# A nanobody against a FabA-like protein

A single aspartate stands out among the largely nonpolar helices, strands and loops of this site. The target is a FabA-like domain-containing protein from Methylomagnum ishizawai, and the binder is a nanobody. Every structure and binding outcome here is computed, not measured.

Target sequence: MEFTIPQQHPALAGHFPGRPIVPGVVVLDEVLALLARIEPARRVSGIVSAKFTGILAPGEACRVEFEPRADGGVRFICVAAGRPIASGLLALLPP

Starting nanobody: QVKLEESGGGSVQAGGSLRLSCAASGHIFSIYLMGWFRQVPGKEREGVARILSRSGSTWYADSVRDRFTISQDNAKNTVYLQMNSLKLEDTAIYYCTLIGQLPYPDGEIFQVWGQGTQVTVSS

Computed backbone of the complex, before any changes:
């Protein structure tokens, strides 16, 4: 499961001319949107934690993996070209 | 630090409309997510709608899609939730939230919540 942020994305304007960086909240928004597409019956009740540990460039493919948790939530992990980008925990309502 | 001021709640009959507002103030970065969760007493909060600043990209829970519209006023760091065709199951406390990010390199997300606004839909 992957997403890519285009270079012309409105959230990138004015953010580091010459070296555009995808903001972490944009990555989080894409993760949430992807989860909603693959599990439309599951609803997010909260963002437990999120950490952004790597830089994602515009145009770079970001792979997202979701790992179910015993408490019913999900862990997400974002990787681009073998580099960790982000990870976090989402709380979900029961189906 | 960021503060959220909510308004617009109240009571309405089924089929009616309400408009919620949430204004953010304080140290606001240029990129953030704003939106609403709602909570029925005794249940967990659930996401309702959100909007990404700058781009205006939106998301809606399936239960409110086509009835609720989220929008923003860029100059005021304010978002609005237009709630039409309200149903009994929309009765809840609606909490505005903002998700922002501290500057790189730490990159930590912060989340702020409003005080909550009661919406009551009656038959």
């Amino acid at each position: 499961m992957e997403f890519t942020i285009p270079q012309q994305h409105p959230a990138l304007a004015g953010h580091f001319p010459g070296r555009p960086i995808v903001p972490g909240v944009v990555v989080l928004d894409e993760v949430l949107a992807l989860l909603a597409r693959i599990e439309p019956a599951r609803r997010v009740s909260g963002i437990v934690s999120a950490k952004f540990t790597g830089i994602l460039a515009p145009g770079e493919a970001c792979r997202v993996e979701f790992e179910p948790r015993a408490d019913g939530g999900v862990r997400f992990i974002c990787v681009a070209a073998g580099r960790p980008i982000a990870s976090g925990l989402l709380a979900l309502l029961p189906p | 630090q960021v503060k959220l001021e909510e308004s617009g709640g109240g009571s309405v009959q089924a089929g009616g409309s309400l408009r919620l507002s949430c204004a953010a103030s304080g140290h606001i970065f240029s990129i953030y997510l704003m939106g609403w969760f709602r909570q029925v007493p005794g249940k967990e909060r659930e996401g309702v709608a959100r909007i990404l600043s700058r781009s205006g990209s939106t998301w809606y829970a399936d239960s409110v899609r086509d009835r609720f519209t989220i929008s923003q006023d860029n100059a005021k760091n304010t978002v609005y939730l237009q709630m039409n065709s309200l149903k009994l199951e929309d009765t809840a406390i609606y909490y505005c939230t903002l998700i922002g990010q501290l500057p790189y390199p730490d990159g930590e997300i912060f989340q702020v919540w409003g005080q909550g606004t009661q919406v009551t839909v009656s038959s």

Numbering runs sequentially along each chain, with no antibody scheme. Target residues are identified as such, and all others belong to the nanobody. Each variant is made from, and compared with, the best design so far.

## CDR3 and CDR2

Q: Pro105 in CDR3 makes no lasting contact with the target. Does P105Y impair predicted binding?

A: No, predicted binding is left about the same. The tyrosine finds no steady partner either, which may explain the lack of effect. The starting design is kept.

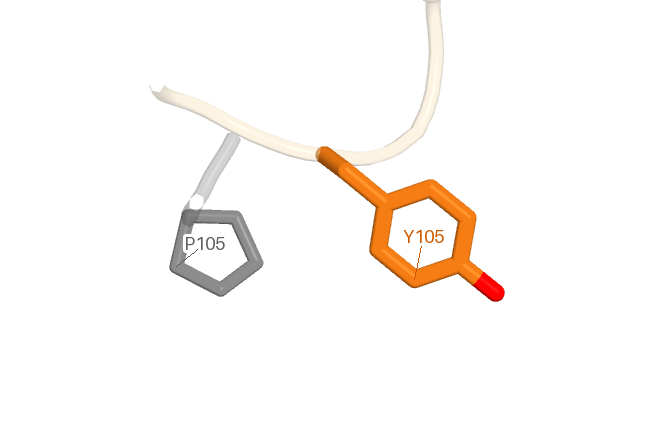
P105Y has no target residue near enough to draw; close-ups show old side chains in gray, new ones in orange and target residues in blue. These views use one predicted model apiece and draw its polar contacts as dashes; the description keeps to bonds found in a majority of the models.

Q: Arg50 in CDR2 forms a salt bridge with target Asp29, hydrogen-bonds to its backbone and rests against target Leu32. Is the R50V variant predicted to bind more strongly or more weakly?

A: Much more weakly, and no reliable complex emerges. Valine is short and uncharged, so losing the pairing with the aspartate is the likely cause.

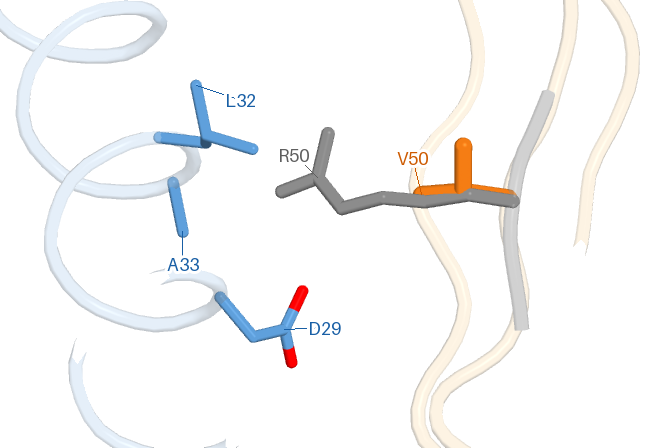
R50V is shown with target Asp29, Leu32 and Ala33.

## The loops around the target's helices

Q: Arg54 in CDR2 hydrogen-bonds to the backbone of target Ala13. In CDR3, Gln101 bonds to the backbone of target Gly24 and Val25, Tyr104 lies against target Ile55, and Gly107 grazes target Phe52. Would R54W/Q101L/Y104V/G107M be preferred over the best design so far?

A: No, the starting design is predicted to bind far better, and the variant's placement is uncertain. Leucine cannot make the glutamine's side-chain hydrogen bonds, but any of these mutations could be responsible.

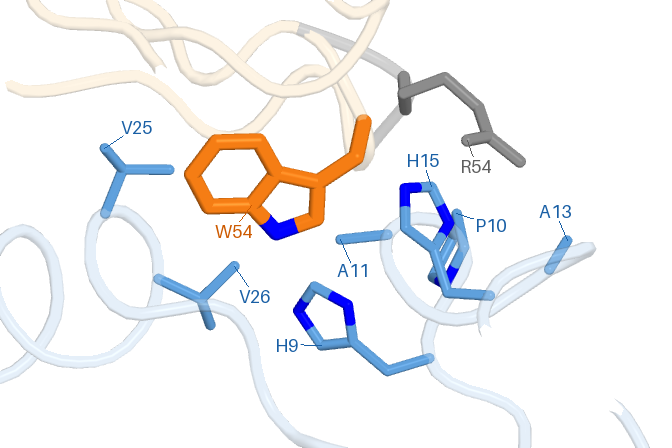
R54W is shown with nearby target residues, including Pro10, Ala13 and His15.

Q: Tyr32 in CDR1 only brushes target Val25, while Arg54 and Tyr104 meet target Ala13 and Ile55. Going by the prediction, would I regret ordering Y32L/R54L/Y104E?

A: Probably, since computed binding gets much worse and no dependable pose is found. Glutamate would seem a poor neighbor for an isoleucine, though its effect cannot be separated from the others.

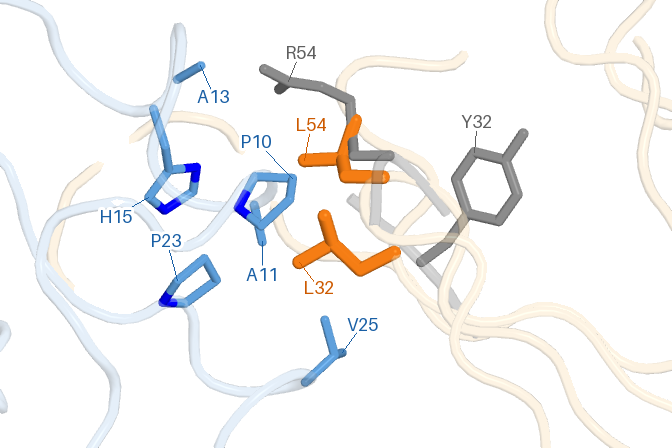
R54L and Y32L are shown with target Ala13, His15, Pro23 and Val25 among their neighbors.

Q: Ser55 in CDR2 sits against target Pro10. Does S55W make a better or a worse binder in the model?

A: A worse one. Tryptophan reaches target His9 as well as Pro10, and Tyr104 gains contacts with target Val22 and Pro23. More contact does not help here, perhaps because the large ring is awkward for this part of CDR2 to accommodate.

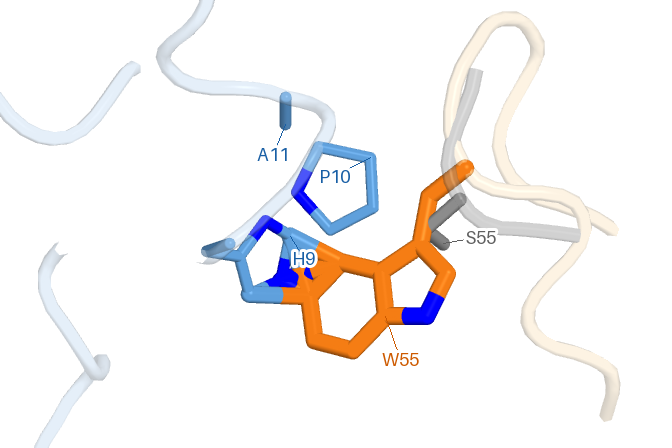
S55W is shown with target His9, Pro10 and Ala11.

Q: Ile109 in CDR3 covers target Ala50 and Phe52, Tyr104 meets target Ile55, and Tyr32 grazes target Val25. Does Y32N/Y104R/I109M impair predicted binding?

A: Yes, it is impaired. Met109 keeps the isoleucine's partners and adds target Val25, which Asn32 still grazes. Arg104 has no steady contact, however, and framework Glu46 loses its salt bridge to target Arg43. Those losses may outweigh the added packing.

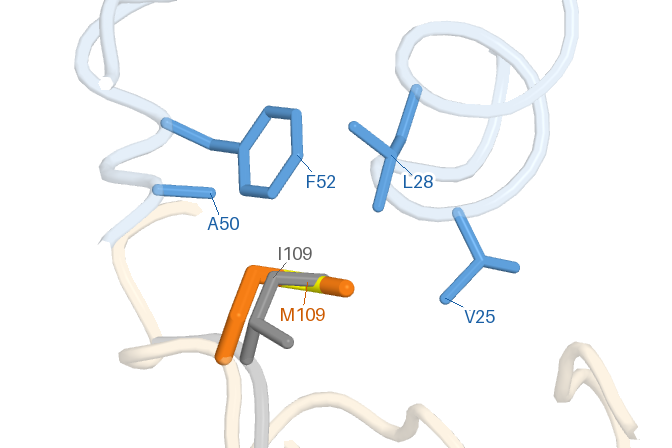
I109M is shown with target Val25, Leu28, Ala50 and Phe52.

Q: Leu33 in CDR1 lies against target Asp29, and Leu52 in CDR2 against target Val26. Arg54 bonds to target Ala13, and Ile109 covers target Ala50 and Phe52. Is predicted binding stronger or weaker for L33N/L52R/R54Y/I109F?

A: Far weaker, with no trustworthy pose. Making both leucines polar could spoil the packing along the target helix, although the two new rings might also contribute.

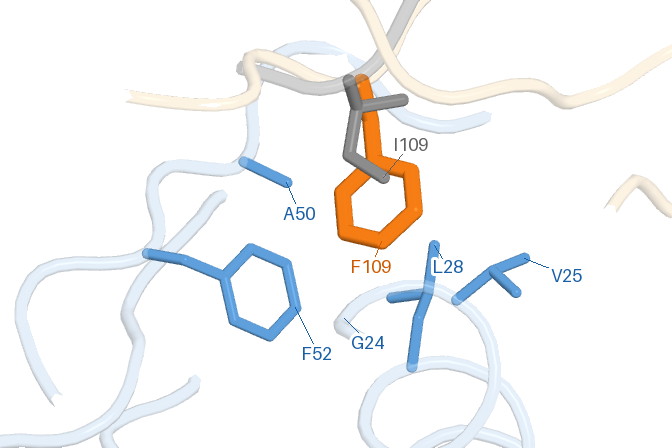
I109F is shown with target Gly24, Val25, Leu28, Ala50 and Phe52.

Q: Leu33 leans on target Asp29. Would L33Q alone be preferred over the best design so far?

A: No, the starting design is expected to bind much better, and the variant cannot be placed with confidence. An amide might seem to suit an aspartate, but target Val25, Leu28 and Leu32 are also nearby. That greasy setting probably favors leucine.

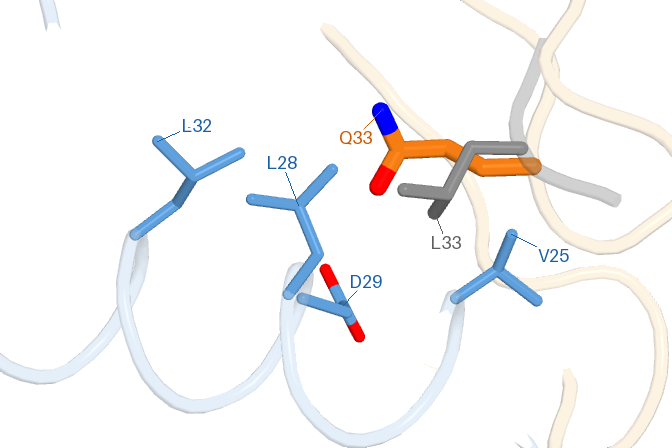
L33Q is shown with target Val25, Leu28, Asp29 and Leu32.

Q: Arg54 donates a hydrogen bond to the backbone of target Ala13. Is R54G something I'd regret ordering, as far as predicted binding goes?

A: Not really, as it is essentially unchanged. Glycine gives up the bond and merely skims target Pro10, so the arginine appears dispensable. Its loss alone is therefore unlikely to explain the earlier variants mutated here. With no gain, Arg54 stays.

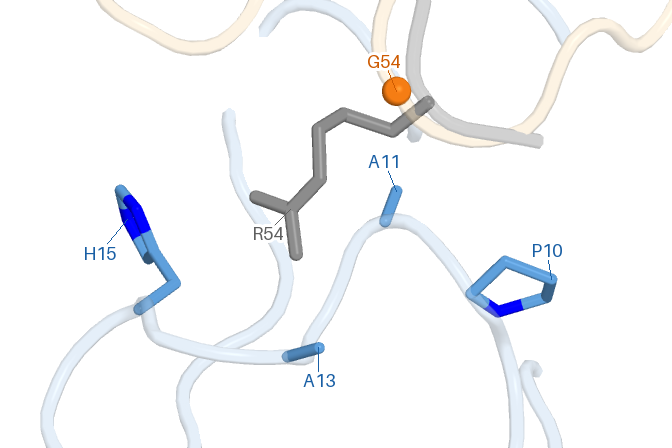
R54G is shown with target Pro10, Ala11, Ala13 and His15.

Q: Tyr32 makes only glancing contact with target Val25. Does Y32I give a better or a worse predicted binder?

A: A much worse one, without a convincing complex. So light a contact does not explain this. The tyrosine may help shape the nanobody's loops, or a branched side chain may fit poorly here.

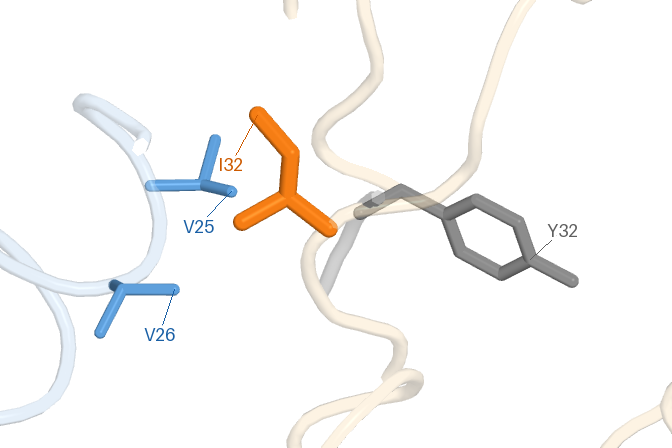
Y32I is shown with target Val25 and Val26.

## CDR2 and the base of CDR3

Q: Leu52, Ser55 and Trp59 in CDR2 touch target Val26, Pro10 and Ala36, respectively. Ile99 in CDR3 brushes target Val25, Leu28 and Ile47. Does L52S/S55H/W59F/I99W impair modelled binding?

A: Yes, severely, and the docking becomes unreliable. Two nonpolar contacts shrink while positions 55 and 99 grow, so lost packing and crowding are both plausible.

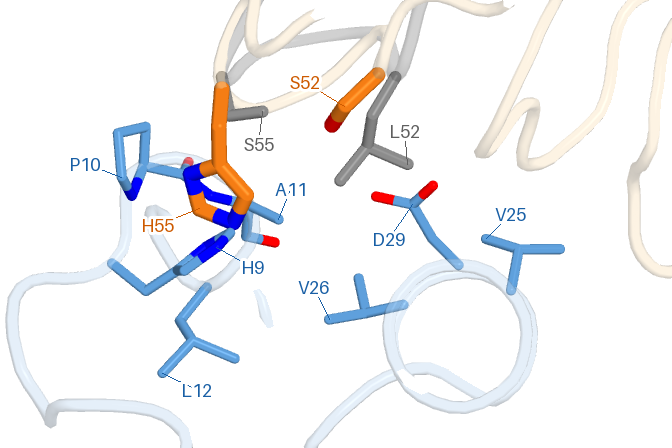
S55H and L52S are shown with nearby target residues, including His9, Pro10, Val26 and Asp29.

Q: Leu52 rests on target Val26, Ile99 skims target Val25, Leu28 and Ile47, and Gln111 in CDR3 also skims that isoleucine. Which word fits the predicted binding of L52H/I99Y/Q111M: stronger or weaker?

A: Weaker, by a wide margin, with no settled pose. Like the previous variant, it combines a polar residue at 52 with an aromatic one at 99. Either could be the problem, but neither is tested alone.

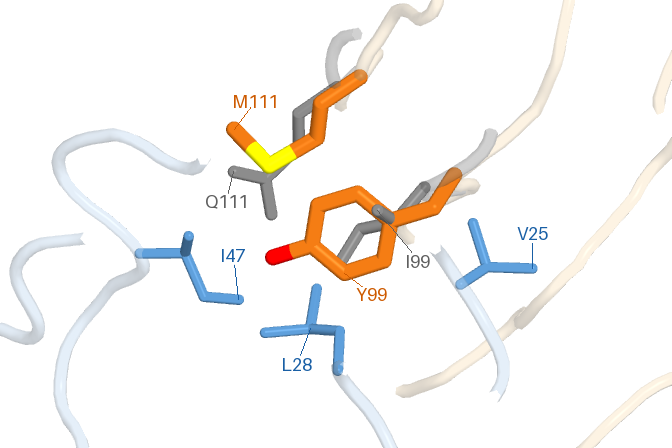
I99Y and Q111M are shown with target Val25, Leu28 and Ile47.

Q: Arg50 pairs with target Asp29, Leu52 contacts target Val26, and Gly107 grazes target Phe52. Would R50Y/L52D/G107Q be preferred for engaging the target?

A: No, the best design so far has better predicted binding. The variant docks differently: Tyr50 meets target Phe16 and bonds to the backbone of target Pro17 and Arg19, while Asp52 forms a salt bridge with that arginine. Gln107 brushes target Phe52 and Thr53. Trading positive charge for negative plausibly turns CDR2 away from target Asp29.

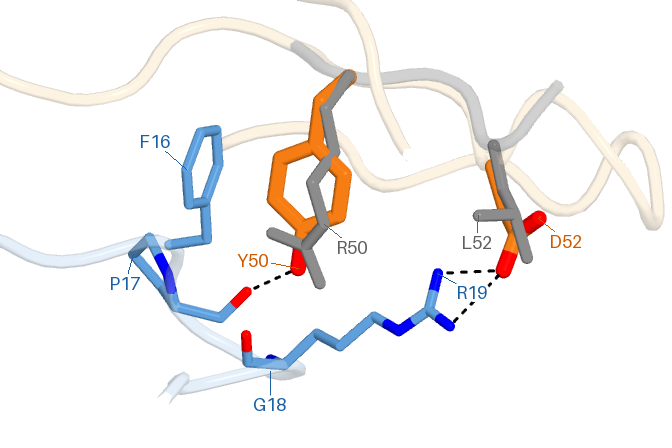
R50Y and L52D are shown with target Phe16, Pro17, Gly18 and Arg19.

Q: Ser55 touches target Pro10. Judging by computed binding, would I regret ordering S55G?

A: No, it improves predicted binding, and this variant becomes the best design so far. Glycine hardly meets the proline, but nearby Ser57 gains a hydrogen bond to target Asp29. Removing the side chain may let CDR2 settle better, which would also fit the result with tryptophan.

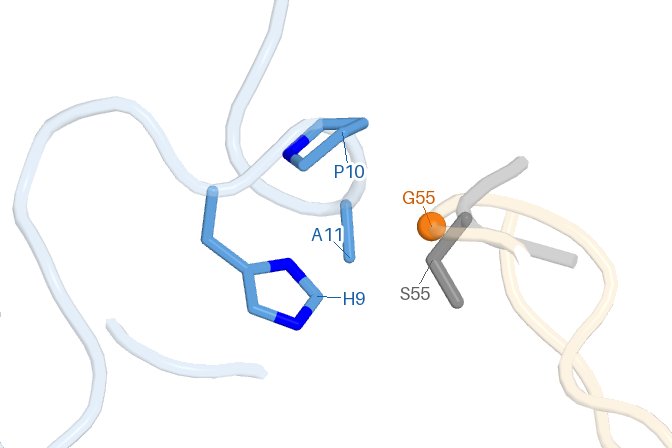
S55G is shown with target His9, Pro10 and Ala11.

## CDR3 along the target's strand, and CDR2 at the helix

Q: Gln101 bonds to the backbone of target Gly24, Ile109 covers target Ala50 and Phe52, and Pro103 and Pro105 have no steady partners. Does Q101D/P103N/P105Y/I109V make a better or a worse predicted binder?

A: A better one, and all four mutations are carried forward. Asp101 lies against target Phe52, Tyr105 reaches target Ile21 and Ile55, and Asn103 remains free. Val109 keeps the old packing and adds a backbone hydrogen bond with target Ala50, while Tyr104 now bonds to target His15. Replacing two prolines may let the loop refit. P105Y was neutral alone, so any benefit from it probably depends on the other changes.

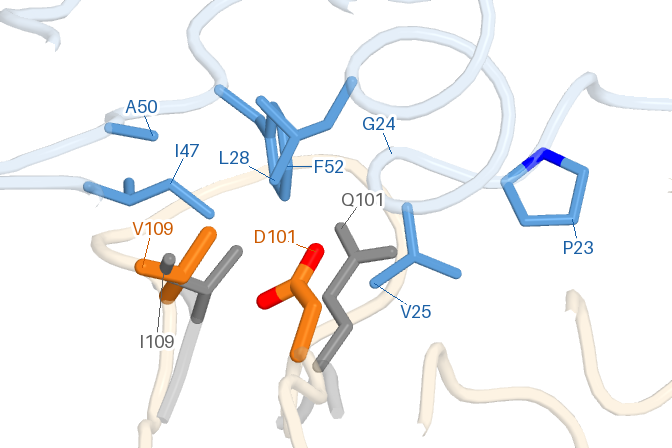
I109V and Q101D are shown with nearby target residues, including Gly24, Val25, Ala50 and Phe52.

Q: Arg50 pairs with target Asp29, and Asp101 touches target Phe52. Tyr104 bonds to target His15 and Gly24 and nestles by target Phe16 and Pro23, while Tyr105 covers target Ile21 and Ile55. Does R50Y/D101N/Y104F/Y105F impair predicted binding?

A: Yes, greatly, leaving no credible pose. The salt bridge to target Asp29 becomes impossible, and Phe104 lacks a hydroxyl to offer target His15. The arginine is a strong suspect given R50V, but it is not isolated here.

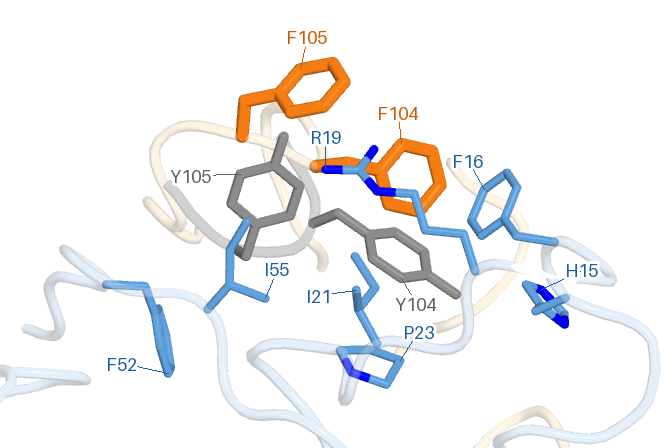
Y104F and Y105F are shown with nearby target residues, including His15, Phe16, Ile21 and Ile55.

Q: In CDR3, Ile99 now contacts target Ile47, while Gly100 and Asp106 only graze target Val25 and Phe52, respectively. Is the predicted binding of I99V/G100P/D106M stronger or weaker?

A: Stronger, making this the best design so far. Met106 spreads over target Phe52, Thr53 and Gly54, Val99 meets target Leu28, and Pro100 brushes target Val25 and Phe52. Asp101 trades its contact with the phenylalanine for a bond to the backbone of target Gly24. Methionine likely suits the aromatic surface better than aspartate, and proline may stiffen the loop, but the gain belongs to the set.

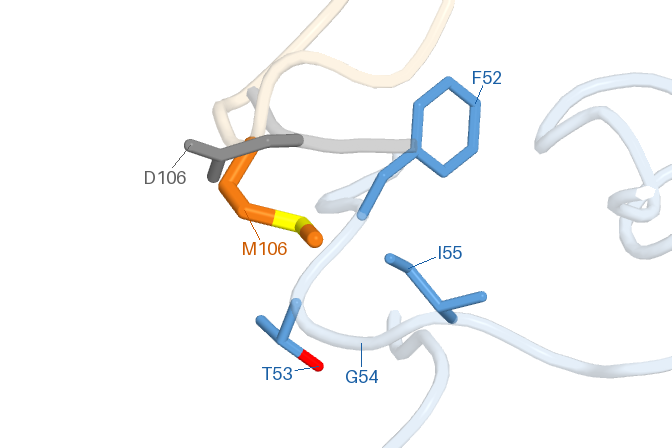
D106M is shown with target Phe52, Thr53, Gly54 and Ile55.

Q: Arg50 still engages target Asp29 and Leu32. Gly55 skims target His9, Pro10 and Ala11, and Pro100 skims target Val25 and Phe52. Would R50K/G55K/P100G be preferred over the best design so far?

A: No, the existing design is predicted to bind far better, and the variant's pose is uncertain. Lysine keeps the charge at 50 but may not reproduce arginine's hydrogen bonds. Bulk at 55 and a looser CDR3 are also possible causes.

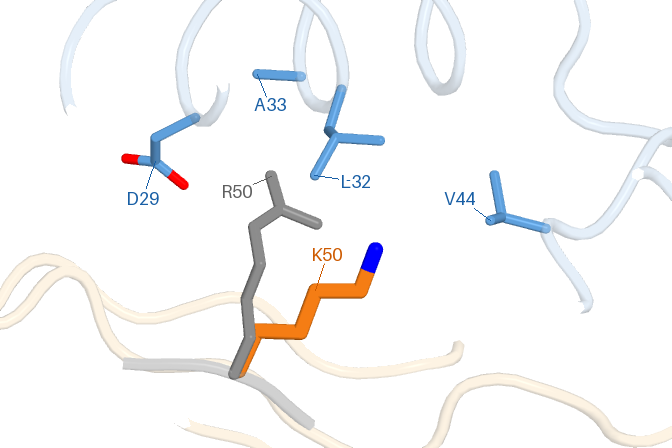
R50K is shown with target Asp29, Leu32, Ala33 and Val44.

## What the target wants

The best design overall carries S55G/I99V/G100P/Q101D/P103N/P105Y/D106M/I109V. It is predicted to bind far better than the starting nanobody, with a confidently modelled interface.

Final nanobody: QVKLEESGGGSVQAGGSLRLSCAASGHIFSIYLMGWFRQVPGKEREGVARILSRGGSTWYADSVRDRFTISQDNAKNTVYLQMNSLKLEDTAIYYCTLVPDLNYYMGEVFQVWGQGTQVTVSS

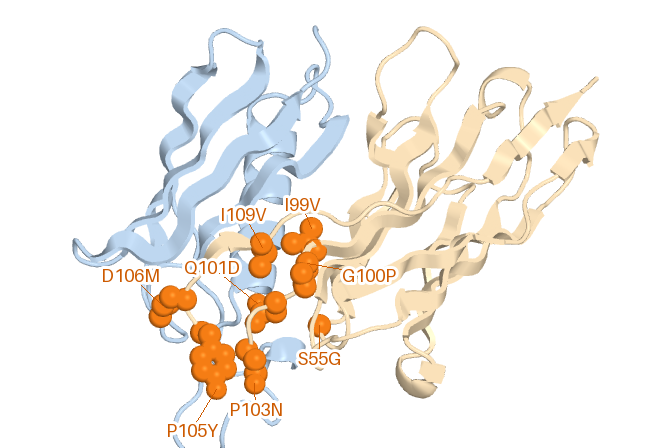
The final complex shows the target in pale blue, the nanobody in pale orange and the side chains that differ from the start as orange spheres.

The predictions favor a polar anchor surrounded by nonpolar packing. Arg50 pairs with target Asp29, supported by Ser57, while Leu33, Leu52 and Val99 cover target Val25, Val26 and Leu28. In the framework, Phe37 lies across target Val44 to Gly46, and Glu46 pairs with target Arg43.

In CDR3, they favor Asp101 bonding to the backbone of target Gly24 and Val25, Tyr104 bonding to target His15, and nonpolar Leu102, Met106 and Val109 around target Phe52. Gly107, Val109 and Gln111 hydrogen-bond to the target strand's backbone at Phe52, Ala50 and Ile47. The CDR3 mutations are supported as groups, not individually.

Position 55 does best as glycine, while Arg54 can be spared. The clearest things to avoid are losing Arg50, making position 33 polar, swapping Tyr32 for isoleucine and putting bulk at 55. Polar residues at 52 and aromatic ones at 99 also look unfavorable, though that evidence comes only from combined mutations.